Biochemist: How does a small protein grip a surface where exposed hydrophobic side chains lie among charged ones? Burying the former is favorable, but taking water from the latter has a cost. Here the target is an S1-like domain-containing protein from Verrucomicrobiales.

Its sequence is: MFDDPPVRTIATIEKPVGPNLYHAALPNGKIVIAHLSKPLLEEQTTFEAGQQVHVELTPYDFDTARIMRLA

The starting design, a 90-residue minibinder, is: GSSEKEGRVFASARFRFGGEEFILYGLLYPEKNGWKVDFLAEENAPERIYELIREVWRRKEREFAKLSEKEKIERFEELVRSMAAEIAAQ

Structure prediction before any mutation:
């Protein structure tokens, strides 16, 4: 039996809130803490307010998101 | 499908909208003074689907709130499927 797949959606970057962390808005209006995926962290990728990014959330936690790539 | 972990219940349902298929995701979880539900749709869902999620949830929220904690957990998948069906019917 496979684990539940991640929840994938598009989020909009609002502002940085720490090292490699952002407030981002989900399409349902919820502001979540978004962190860089490992590849983006290794590349030292940064984002600016207004940029849209692909994110993954776990099925059991819609308060945090992993940033996968620029949309 | 549905699943449960540490007082949180995740459910999802497929639906058709505008000739395309989408997934509605729901998460039921405890809050300080009760329960809360968050909905999301799969990545390519248009903004119109989120408008419908809000509209349909506004109508269903009152009846769902009346359920006991046990009933909320047991019937959450049914709620998500019902939401998806109403969105599809628009």
């Amino acid at each position: 039996m496979f684990d539940d797949p991640p929840v994938r959606t598009i989020a909009t970057i609002e502002k940085p809130v720490g090292p490699n962390l952002y407030h981002a808005a989900l399409p349902n209006g919820k502001i979540v803490i978004a962190h860089l995926s490992k590849p983006l962290l290794e590349e030292q990728t940064t984002f600016e307010a207004g940029q849209q990014v692909h994110v993954e959330l776990t099925p059991y936690d819609f308060d945090t998101a992993r940033i996968m790539r620029l949309a | 499908g549905s699943s449960e972990k540490e007082g949180r219940v995740f459910a999802s349902a497929r639906f058709r909208f505008g000739g395309e298929e989408f997934i509605l995701y729901g998460l039921l979880y405890p809050e300080k003074n009760g329960w809360k539900v968050d909905f999301l749709a799969e990545e390519n869902a248009p903004e119109r689907i989120y408008e419908l999620i809000r509209e349909v949830w506004r109508r269903k929220e009152r009846e769902f709130a009346k359920l006991s904690e046990k009933e909320k957990i047991e019937r959450f998948e049914e709620l998500v499927r019902s939401m998806a069906a109403e969105i599809a019917a628009q």

Structural biologist: The structures and binding outcomes we discuss are all computed rather than measured. The binder lays its strands against target V7, L26, P59, Y60 and F62, with target K30, D61 and D63 alongside. Each candidate is compared with the current lead, initially the starting design. Mutations are always in the binder.

Biochemist: Is D38I bad news for binding?

Structural biologist: Yes, the predicted loss is large. Binder D38, on the third strand, lies against target K30 and F62 and forms a salt bridge with K30. Isoleucine touches both but cannot pair with the charge. New polar contacts elsewhere, including binder R8 to target D63, do not compensate.

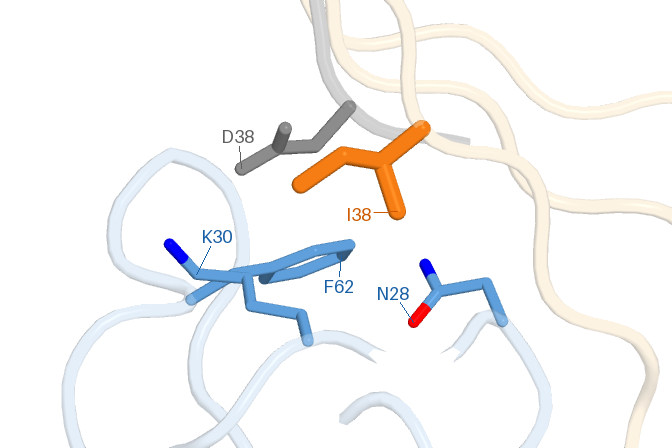
D38I near target N28, K30 and F62, with the old side chain gray, the new one orange and the target's residues blue. Only one of the repeated predictions is pictured each time, with dashes for its possible hydrogen bonds; the discussion ignores those that don't recur across predictions.

Biochemist: What does D38N do to affinity?

Structural biologist: It lowers predicted affinity sharply. Asparagine keeps the contact with target F62 but loses K30 altogether. Since it is nearly aspartate's shape, the missing charge is the likely cause.

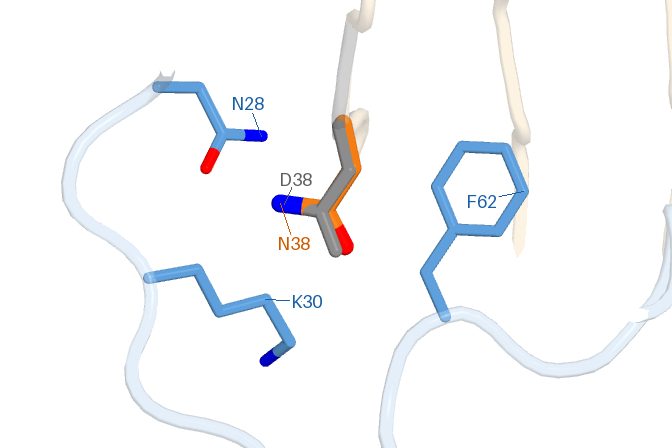
D38N with target N28, K30 and F62.

Biochemist: Does D38W match, exceed or fall short of the current lead?

Structural biologist: It falls far short in the prediction. Tryptophan rests against target N28, K30 and F62, and binder R8 again pairs with target D63. Apparently these cannot replace the salt bridge to K30.

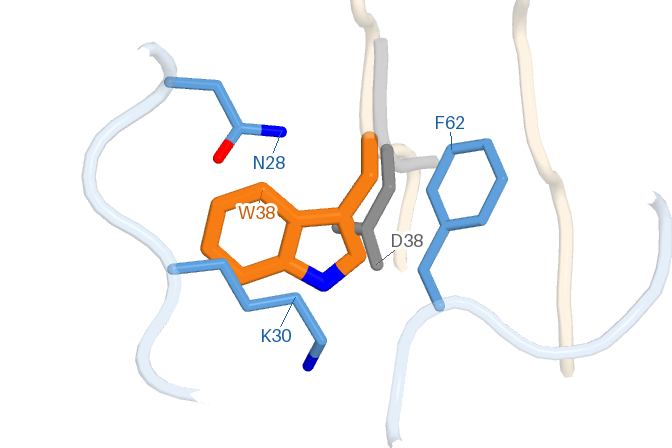
D38W beside target N28, K30 and F62.

Biochemist: Does binding go down after F10Y?

Structural biologist: Yes, it is predicted to drop steeply. Binder F10, on the first strand, nestles among target V7, P59, Y60 and F62. With tyrosine, no reliable bound arrangement emerges. The added hydroxyl may be crowded or poorly solvated in that largely nonpolar spot.

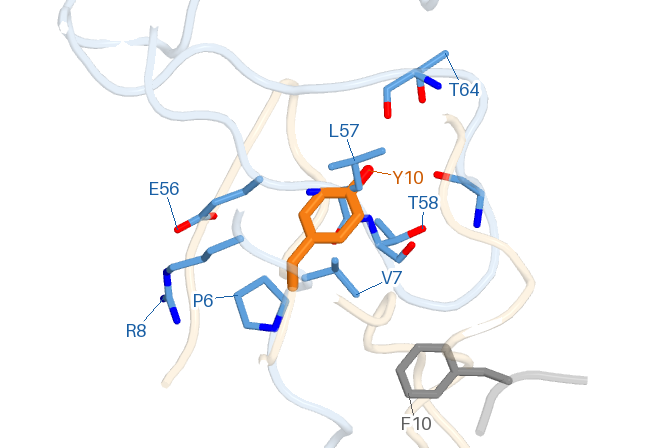
F10Y laid onto the earlier design's pose, with target residues including V7, L57, T58 and D61.

Biochemist: Is binding better or worse with D38F?

Structural biologist: Much worse, by prediction. The ring spreads across target L26, N28, K30 and F62 but offers K30 no countercharge. That missing salt bridge is what all these replacements of D38 share.

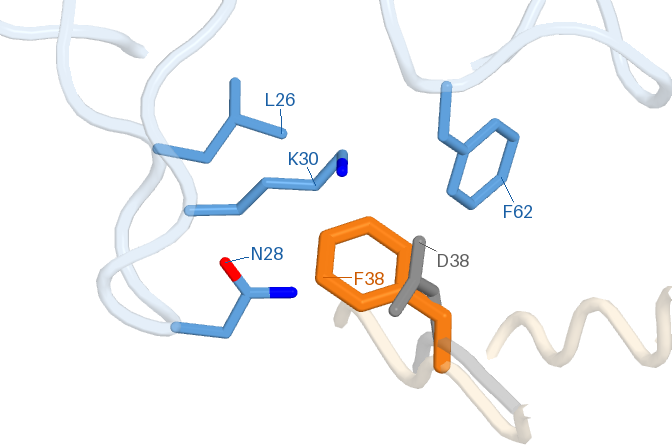
D38F among target L26, N28, K30 and F62.

Biochemist: Would Y50I raise or lower binding?

Structural biologist: It is expected to lower it greatly. Binder Y50 extends from the first helix to cover target P27 and N28. With isoleucine, the placement of the binder becomes uncertain. A short, branched side chain probably cannot replace a flat ring against this loop.

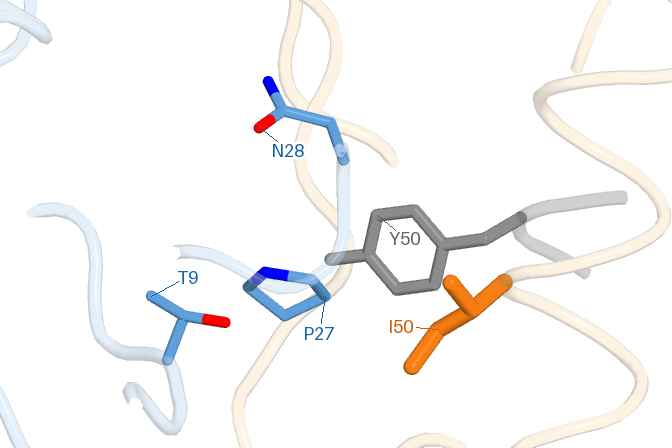
Y50I near target T9, P27 and N28.

Biochemist: Is K36R bad news?

Structural biologist: No, the prediction improves, and this becomes the current lead. Binder K36, on the third strand, has no persistent partner, whereas arginine forms a salt bridge with target D63. Like charges also come close: binder R36 to target K30, and binder D38 to target D63. The new bridge seems to outweigh those repulsions.

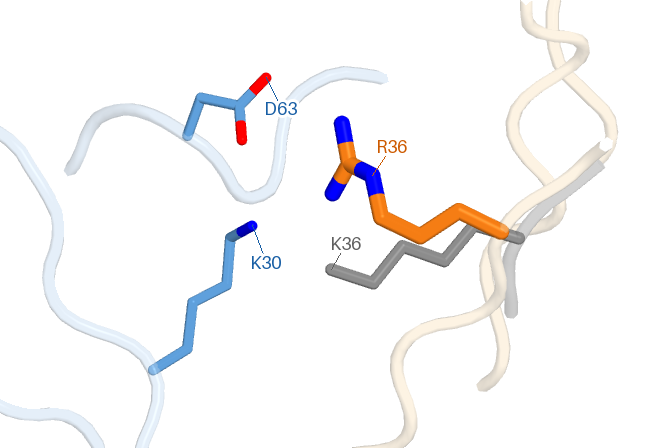
K36R with target K30 and D63.

Biochemist: What happens to affinity with F10L?

Structural biologist: Predicted affinity falls a long way. Leucine still meets target P59 and Y60 but loses V7 and F62. Taken with the tyrosine result, this suggests a site that needs a full aromatic ring without a polar tip.

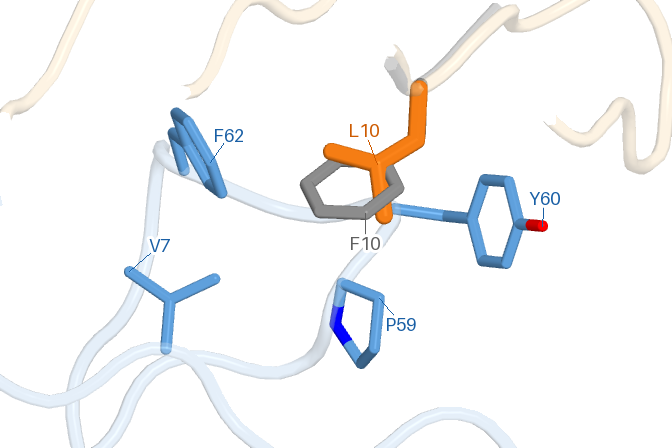
F10L among target V7, P59, Y60 and F62.

Biochemist: How does S12P measure up to the current lead?

Structural biologist: It exceeds it in predicted binding and is carried forward with R36. Neither serine nor proline at this first-strand position steadily touches the target, but binder Y25 gains contact with target F62. Proline restricts the backbone and may subtly reposition the sheet, though the contacts do not establish that.

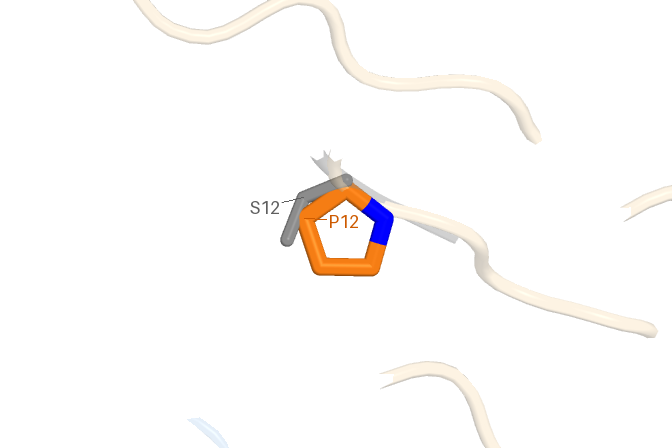
S12P, with no target residue close enough to be drawn.

Biochemist: Does binding decline with R36K?

Structural biologist: Yes, it is computed to weaken. The bridge to target D63 disappears, binder Y25 loses target F62, and binder L27 loses target P59 and D61. Lysine has the same charge, so arginine's reach and broad hydrogen-bonding group probably matter.

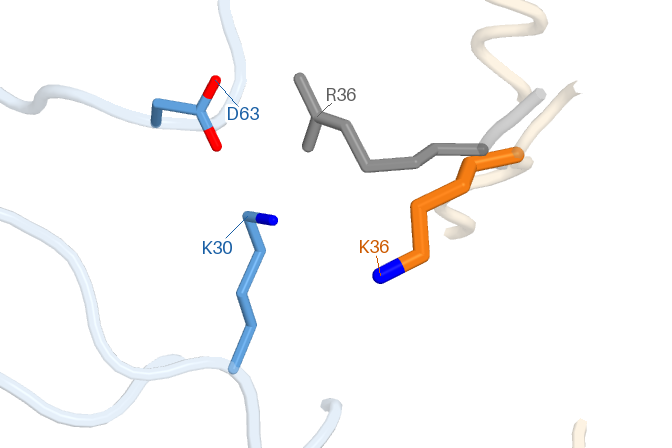
R36K beside target K30 and D63.

Biochemist: Is L40T better or worse?

Structural biologist: Far worse, the prediction says. Binder L40, on the third strand, fits among target L26, N28, L57 and F62. The threonine candidate has no dependable docking geometry. Being shorter and more polar, threonine presumably leaves this hydrophobic patch poorly filled.

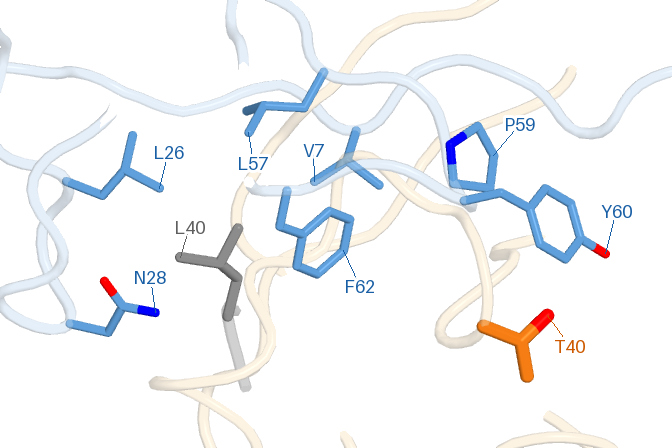
L40T laid onto the earlier design's pose, with target residues including L26, N28, L57 and F62.

Biochemist: Would R8Q together with E42M raise or lower binding?

Structural biologist: The pair is expected to lower it. Both are loop positions. Like arginine, binder Q8 lies against target Y60 and hydrogen-bonds to its backbone, while position 42 only grazes target R8 before and after. Binder Y29 gains a hydrogen bond to target K30, but binder Y25 loses target F62, and binder L27 loses target P59 and D61. That looser packing may explain the decline, which cannot be assigned to either mutation alone.

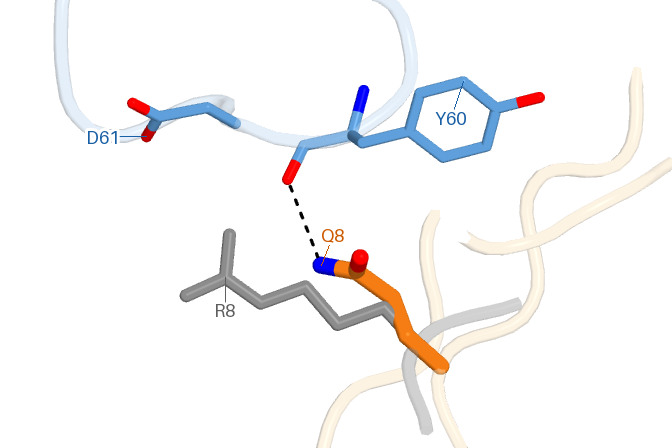
R8Q with target Y60 and D61.

Biochemist: Does L40W spell trouble?

Structural biologist: Yes, a large loss is predicted, and no convincing complex emerges. Tryptophan is hydrophobic, but probably too bulky for the space leucine occupies between target L26, L57 and F62.

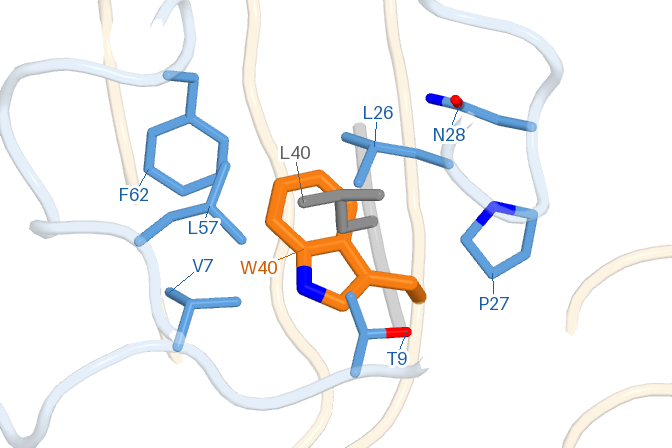
L40W with target residues including L26, N28, L57 and F62.

Biochemist: What does Y50L do to affinity?

Structural biologist: It lowers modelled affinity greatly. Leucine keeps target P27 but loses N28. Binder L40 also loses target N28, and binder L27 loses target P59. As with isoleucine, an aliphatic side chain seems unable to cover the loop as tyrosine does.

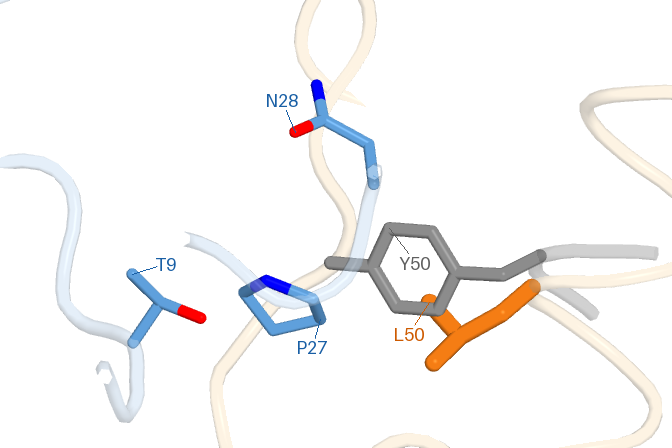
Y50L beside target T9, P27 and N28.

Biochemist: Does K5H with R36D match, exceed or trail the current lead?

Structural biologist: It trails in predicted binding. Histidine, in the binder's N-terminal loop, rests on target Y60 as lysine does. Aspartate at 36 forfeits the bridge to target D63 and finds no steady partner. Binder Y25 loses target F62, binder L27 loses target P59, and binder Y29 loses its hydrogen bond to the target F62 backbone. Removing arginine plausibly contributes, given R36K, but the histidine's effect is not isolated.

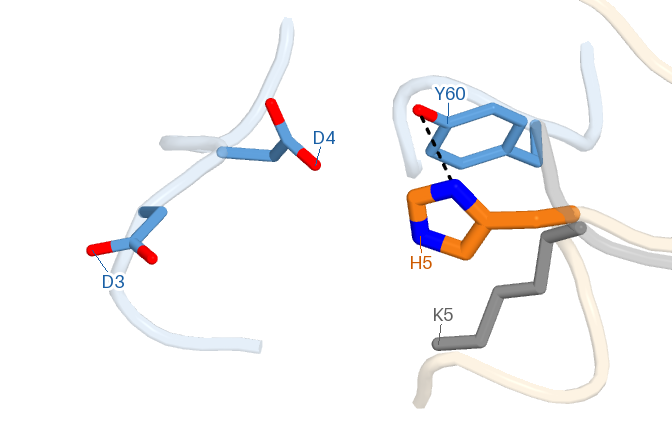
K5H near target D3, D4 and Y60.

Biochemist: Does binding go down after R8I?

Structural biologist: Yes, in the prediction it does. Isoleucine cannot donate arginine's side-chain hydrogen bond to the target Y60 backbone, and it scarcely reaches that residue. Binder Y25 also loses target F62. Length and a donor both seem useful here, although glutamine supplies them in a double mutant that is still predicted to bind less well.

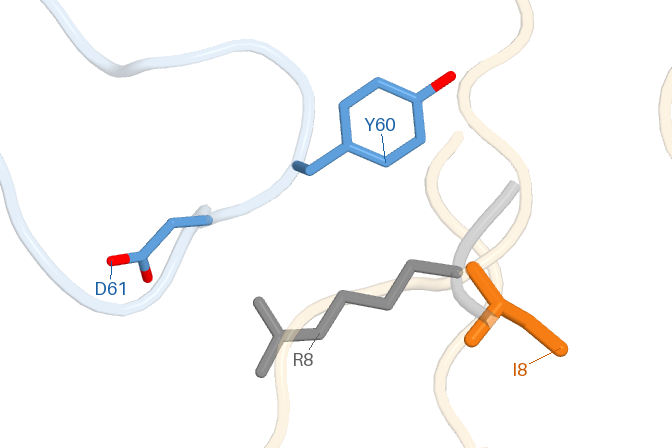
R8I with target Y60 and D61.

Biochemist: Is binding better or worse with L40D?

Structural biologist: It is predicted to be much worse, with no trustworthy binding mode. Burying a carboxylate against target L26, L57 and F62 should be costly. Along with threonine and tryptophan, this suggests that both size and hydrophobicity count here.

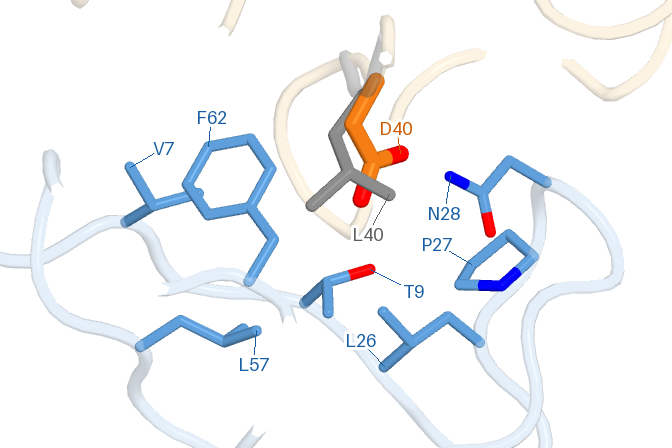
L40D laid onto the earlier design's pose, with target residues including L26, N28, L57 and F62.

Biochemist: Would K5Y with E42S raise or lower binding?

Structural biologist: They are expected to raise it, and both are kept. Binder Y5 rests on target Y60 as lysine does, and binder S42, like glutamate, only brushes target R8. Two aromatic rings might pack more favorably, but the contacts do not explain the gain, and neither mutation can be credited alone.

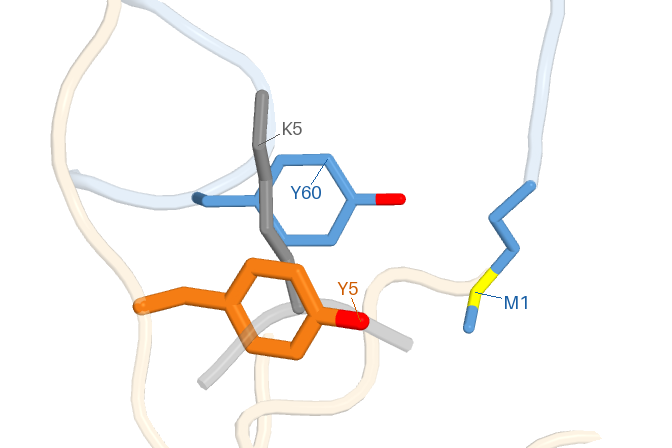
K5Y near target M1 and Y60, with the old binder laid onto the new pose.

Biochemist: Which design is best overall?

Structural biologist: That last candidate, which carries K5Y, S12P, K36R and E42S. It is predicted to bind far better than the starting design, and its interface is modelled with confidence.

Its sequence is: GSSEYEGRVFAPARFRFGGEEFILYGLLYPEKNGWRVDFLASENAPERIYELIREVWRRKEREFAKLSEKEKIERFEELVRSMAAEIAAQ

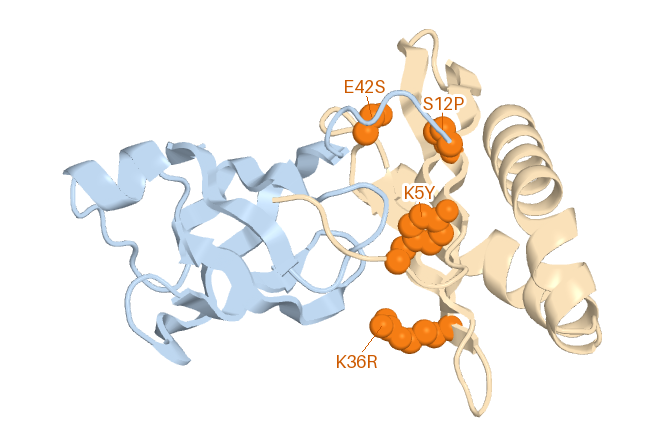
The whole final complex, with the target pale blue, the binder pale orange and the side chains that differ from the start as orange spheres.

Biochemist: So what does this target want from a binder?

Structural biologist: The predictions favor a closely fitted hydrophobic center: phenylalanine at binder position 10 against target V7, P59, Y60 and F62, leucine at 40 against target L26, L57 and F62, and tyrosine at 50 over target P27 and N28. Beside that center they favor matched charges, with aspartate at 38 for target K30 and arginine at 36 for target D63. Arginine at 8 suits the target Y60 backbone. Proline at 12 is favored, apparently indirectly, while tyrosine at 5 and serine at 42 are supported only as a pair.

Binder Y25 and L27 add packing around target F62, and hydrogen bonds link binder Y29 to the target F62 backbone, the binder F39 backbone to target N28, and binder E43 to target H54. No candidate tests those positions directly.

The predictions argue against trading the charge at 38 for more packing, replacing arginine at 36 even with lysine, or putting a short hydrophobic side chain at 8. They also disfavor aliphatic replacements for the rings at 10 and 50, an added hydroxyl at 10, and polar or oversized residues at 40.